Designing a minibinder against urease subunit gamma

The target is the gamma subunit of urease, the enzyme that breaks down urea. The site is a largely hydrophobic face of helices, with a strand at one edge and a cluster of arginines at another.

Target sequence: MHLMPREQEKLMIVVAADLARRRQARGLKLNFPESVAIISYELIEGARDGRTVADLMSYGTTLLTRDDVMEGVPEMIHDVQIEATFPDGTKLVTVHDPIR

Starting binder, 91 residues: MNVDFNNEEDIDRAAAVGLEHVRRIARELGYKSVELIRFSPVEVGKYLVIFLLVLIDGEPALVAMTYDKDSDSYMLYPIKFSEDVRYDVKN

Modelled complex:
């Protein structure tokens, strides 16, 4: 199976998020890129599902808590900004202070 | 290095420099080669998080790196190995 370039980029984020979720299931706290991967993945999938930018900006703050991540990670992630494909086009999604 | 996160060439340059750091670390760990397949950047405030799909001695691996615009430095996280080890390097 050949993947298109955009599919390859999404696959990388999906794999990173899946690995992060596997660590989380083992009771491990997530590091900085693992946390970013999960948030990014959920925003990308939500956009494909046709959720609005406004909904995703709120949703993105519900994915991880301070207890889910290593010390210091919440303060490193002030904004996660990703370009996501919605049914009606590509739009920018920014989630402020996603880990609460 | 001055990286404008809205400039694709700057992003590519940041990823290329980051890849050279990955190659150096891999060599120190005893690997012979690192081939970049593709990267995917995510902007996180002053950080650029770069996910790299690479072949390390022909085996697929996912490496995460974080570029800090303020300090012009990188933190490298080998996701496949999922350890608490990171490598802080300055350009």

The binder lays four strands across this site. Every structure here is modelled, and every verdict rests on computation, not on measured affinity. Each mutant is made from the best design so far and compared with it, and only improvements are kept. Mutated positions always belong to the binder.

What does V to M at position 44 do? It is predicted to be harmful. On the binder's first strand, V44 nestles among target F32, V36, I77 and V80. With methionine the binder cannot be placed reliably, so the new contacts are unknown, but the longer side chain may overfill this hydrophobic pocket.

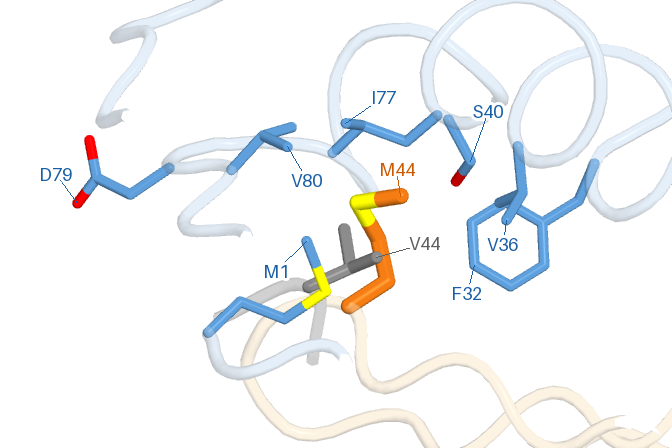
V to M at position 44, with the old side chain in gray, the new one in orange, and target residues including F32, V36, I77 and V80 in blue. Dashes in these pictures mark polar contacts in a single prediction; some don't hold up in repeat predictions, and the text doesn't count them.

How does F to E at position 81 fare? This mutation is predicted to be helpful and is kept. The loop residue F81 has no lasting contact with the target, whereas E81 lies against target R22 and makes backbone hydrogen bonds to R23 and R26. Binder I79 also gains contact with target A16. An acidic side chain probably suits this positively charged edge better than an aromatic ring does.

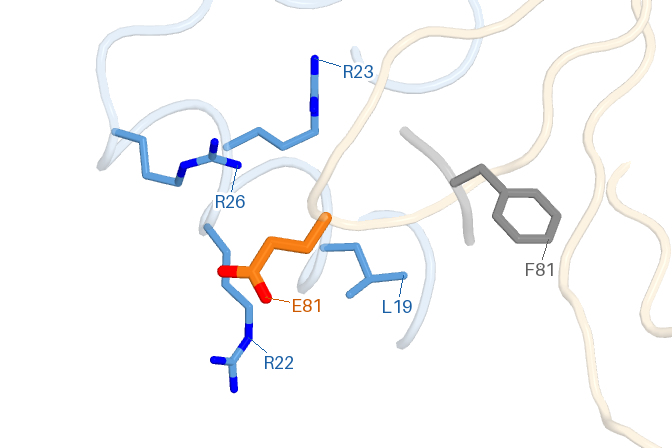
F to E at position 81 beside target R22, R23 and R26, with the old binder laid onto the new pose.

What about V to F at position 49? The change is predicted to be highly damaging. V49, on the second strand, touches target F32, P33 and V36, while the mutant yields no trustworthy model of the complex. A ring is probably too bulky where the sheet meets the helix.

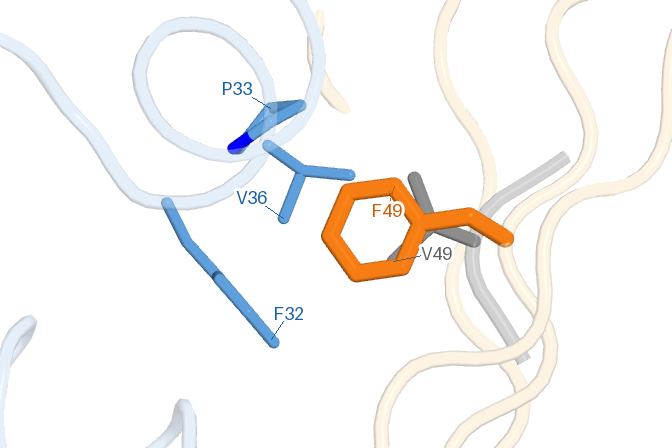
V to F at position 49, with target F32, P33 and V36.

What happens with V to E at position 44? It is predicted to be very harmful. Valine's fit among target F32, V36, I77 and V80 gives way to an uncertain arrangement of the two proteins. Burying a charge among nonpolar groups is costly, which is a likely cause.

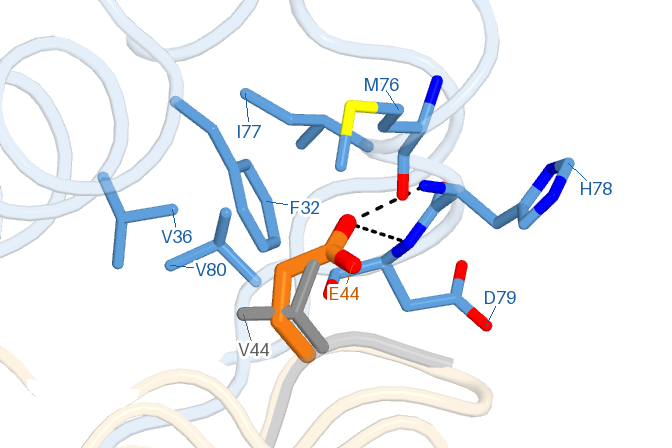
V to E at position 44, with target F32, V36, I77 and V80.

What is the effect of T to V at position 66? This one is predicted to be highly advantageous and is carried forward. Both residues meet target F32 from the third strand, but valine replaces a hydroxyl with a methyl group, probably a better neighbour for the ring. Elsewhere, binder V42 picks up target I13 and binder M75 picks up target F32 and M76, while binder D84 loses its salt bridge to target R23.

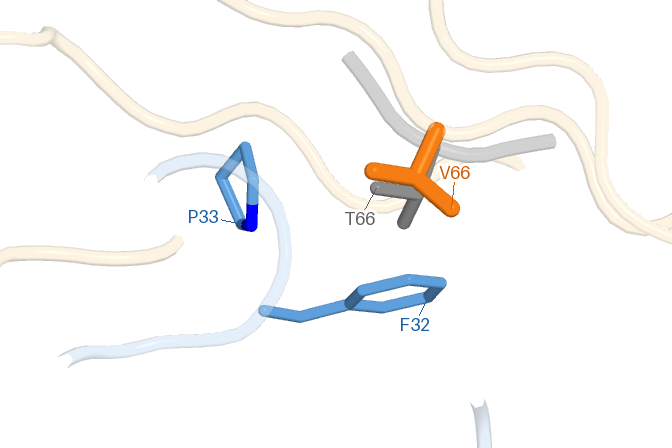
T to V at position 66, with target F32 and P33.

How does E to K at position 43 turn out? The charge reversal is predicted to be damaging. Either residue pairs the first strand's backbone with that of target Q81, but only glutamate adds a side-chain hydrogen bond to it. Binder F51 also loses target P33, and binder M75 loses target F32 and M76, so the cost may be spread across the interface.

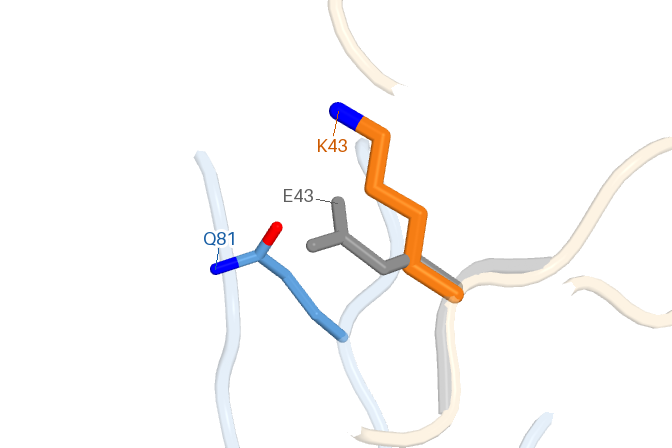
E to K at position 43, with target Q81.

What does K to N at position 80 bring? It is predicted to be severely damaging. In this loop, lysine only grazes target R23 and E34, and asparagine grazes those and L19. Binder V42, L62 and M75 lose contact with target I13, M12 and F32 respectively, although binder V66 gains target P33 and the D84 salt bridge returns. The faint local contacts do not explain so large an effect.

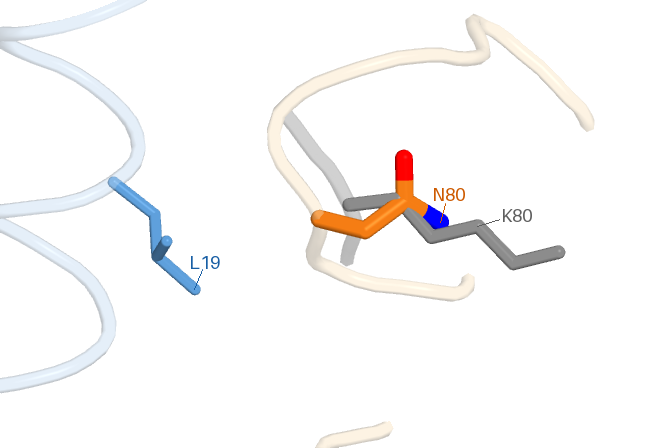
K to N at position 80, with target L19.

What about S to V at position 82? This loop mutation is predicted to be harmful. Serine only brushes target R23 and R26, and valine gains a backbone hydrogen bond to R23. However, binder I79 loses target A16 and binder D84 loses target N31, suggesting that the branched side chain shifts the loop.

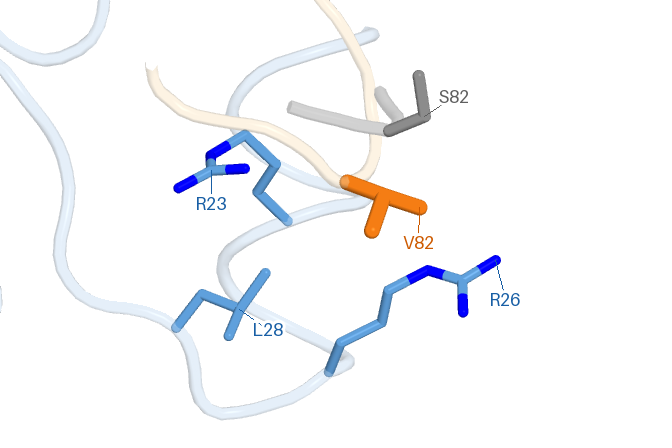
S to V at position 82, with target R23, R26 and L28.

How does I to M at position 79 fare? It is predicted to be advantageous, and the mutant becomes the best design so far. The loop residue I79 rests on target A16, L19 and P33, while M79 rests on A16 and E34. Binder S40 gains a hydrogen bond to the backbone of target M12, binder F51 gains contact with M12, and binder L62 trades M12 for target L19. Flexible methionine may let the sheet settle more comfortably against the helix.

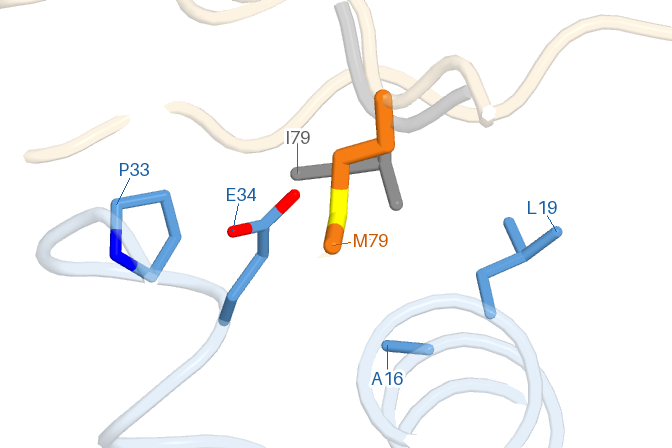
I to M at position 79, with target A16, L19, P33 and E34.

What happens with K to S at position 80? The swap is predicted to be very harmful. Lysine's glancing contacts with target R23 and E34 become a glancing one with L19. Binder S40 loses its hydrogen bond to target M12 and its contact with I13, and binder F51 loses M12, though binder V66 gains target P33. Since asparagine also fares badly, lysine's charge or length may matter indirectly, perhaps by supporting the loop.

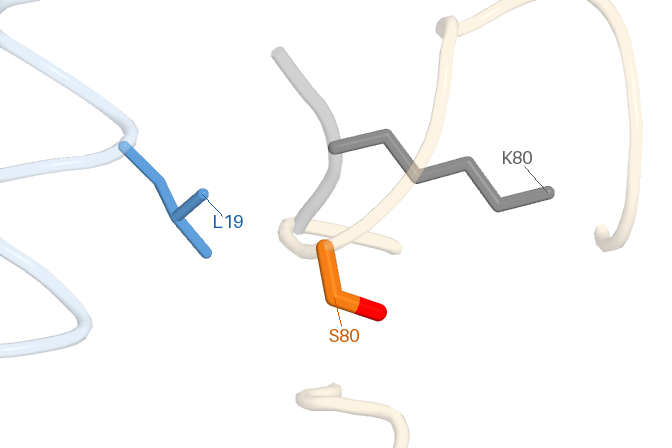
K to S at position 80 near target L19, with the old binder laid onto the new pose.

What does E to K at position 43 do with M79 in place? It is again predicted to be harmful. Backbone pairing with target Q81 survives and the side-chain hydrogen bond goes. Binder S40 also exchanges target M12 hydrogen bonding and I13 contact for contact with E9, and binder V42 loses I13, which may reflect a shift of the first strand.

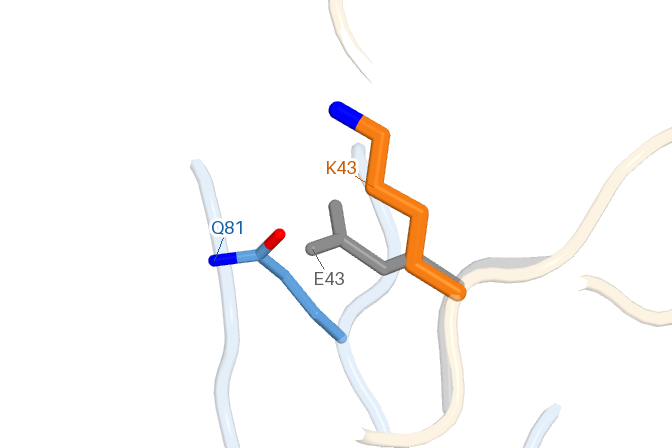
E to K at position 43, beside target Q81.

How does F to W at position 39 turn out? It is predicted to be harmless but brings no gain, so phenylalanine stays. F39, on the first strand, only skims target E9 and M12, whereas tryptophan reaches target L3. That peripheral contact seems to add little.

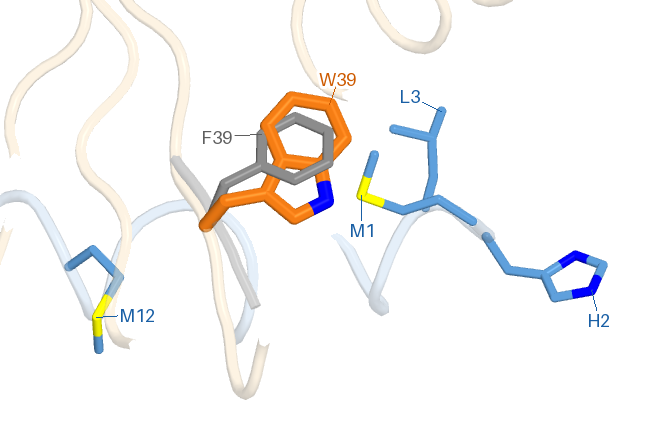
F to W at position 39, with target M1, H2, L3 and M12.

What is the effect of V to L at position 49? The mutation is predicted to be damaging. In this design valine touches target V36, and leucine adds P33. Yet binder S40 loses its hydrogen bond to target M12 while gaining E9, and binder S40 and V42 both lose target I13. As with phenylalanine, extra bulk may prop the sheet away from the helices.

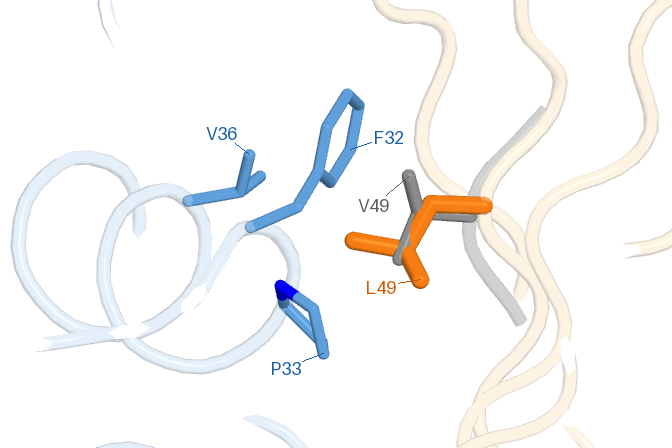
V to L at position 49, with target F32, P33 and V36.

What does L to S at position 52 do? It is predicted to be helpful and is retained. This second-strand leucine has no consistent target contact, and serine scarcely reaches target M12. Binder L62 loses target L19, and binder M75 loses target F32. The contacts do not account for the improvement.

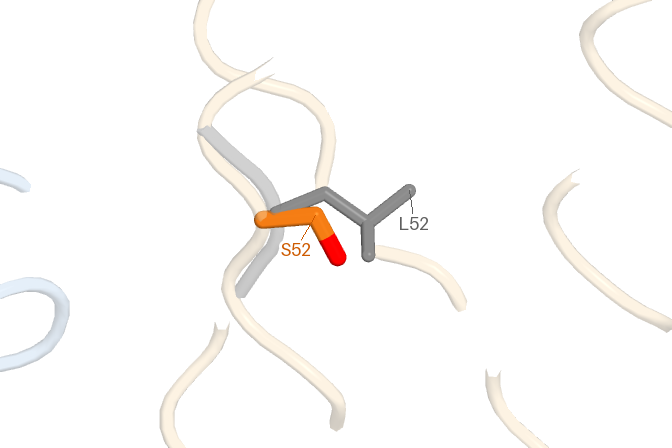
L to S at position 52, with no target residue close enough to be drawn.

What about L to F at position 53? It is predicted to be tolerated, with no real change, and is not kept. Both side chains lie against target M12 from the second strand, and binder L62 regains target L19. There appears to be room for a ring but no reward for it.

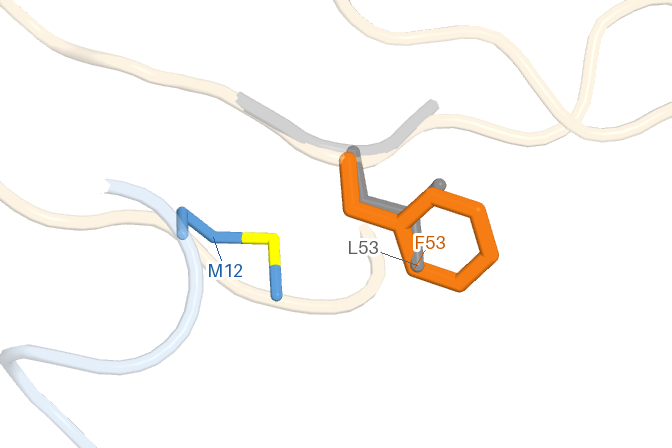
L to F at position 53, with target M12.

How does E to K at position 43 fare with S52 in place? Here it is predicted to be harmless, though no better, so glutamate remains. Lysine again keeps the backbone pairing with target Q81 and lacks the side-chain hydrogen bond, but the only loss elsewhere is between binder V44 and target V80. Its earlier cost may therefore owe more to the surrounding design than to that one bond.

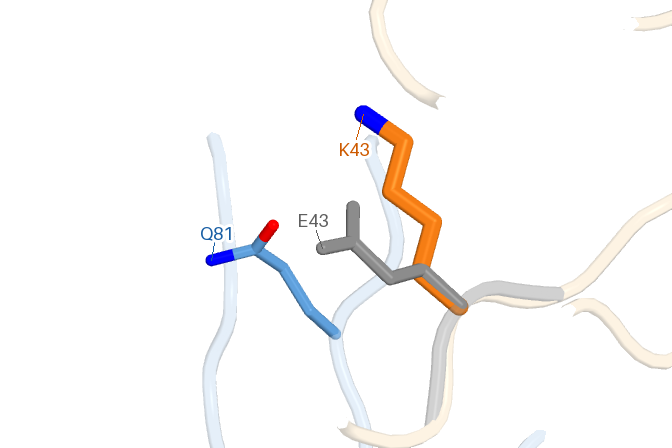
E to K at position 43, next to target Q81.

The best design overall combines F to E at position 81, T to V at position 66, I to M at position 79 and L to S at position 52. Together these mutations are predicted to be highly advantageous over the start, and the interface is modelled with confidence.

Final binder: MNVDFNNEEDIDRAAAVGLEHVRRIARELGYKSVELIRFSPVEVGKYLVIFSLVLIDGEPALVAMVYDKDSDSYMLYPMKESEDVRYDVKN

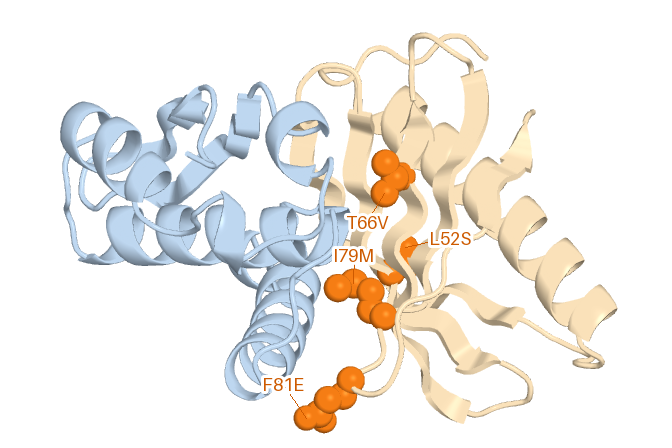
The final complex, with the target in pale blue, the binder in pale orange, and side chains that differ from the start as orange spheres.

What does this target want from a binder? The predictions favor a close-fitting hydrophobic sheet, with valines at 44, 49 and 66 around target F32 and its neighbours, F51 spanning the helices, and leucine or phenylalanine at 53 against target M12. At one edge, binder E43 and G45 pair their backbones with target Q81 and D79, and glutamate is a safer choice than lysine at 43. At the other, the favored loop has methionine at 79, lysine at 80, glutamate at 81 facing the target's arginines, and serine at 82. Serine is also preferred to leucine at 52, for unclear reasons. The predictions argue against larger side chains at 44 and 49, a negative charge at 44, a hydroxyl at 66, short polar replacements at 80 and valine at 82.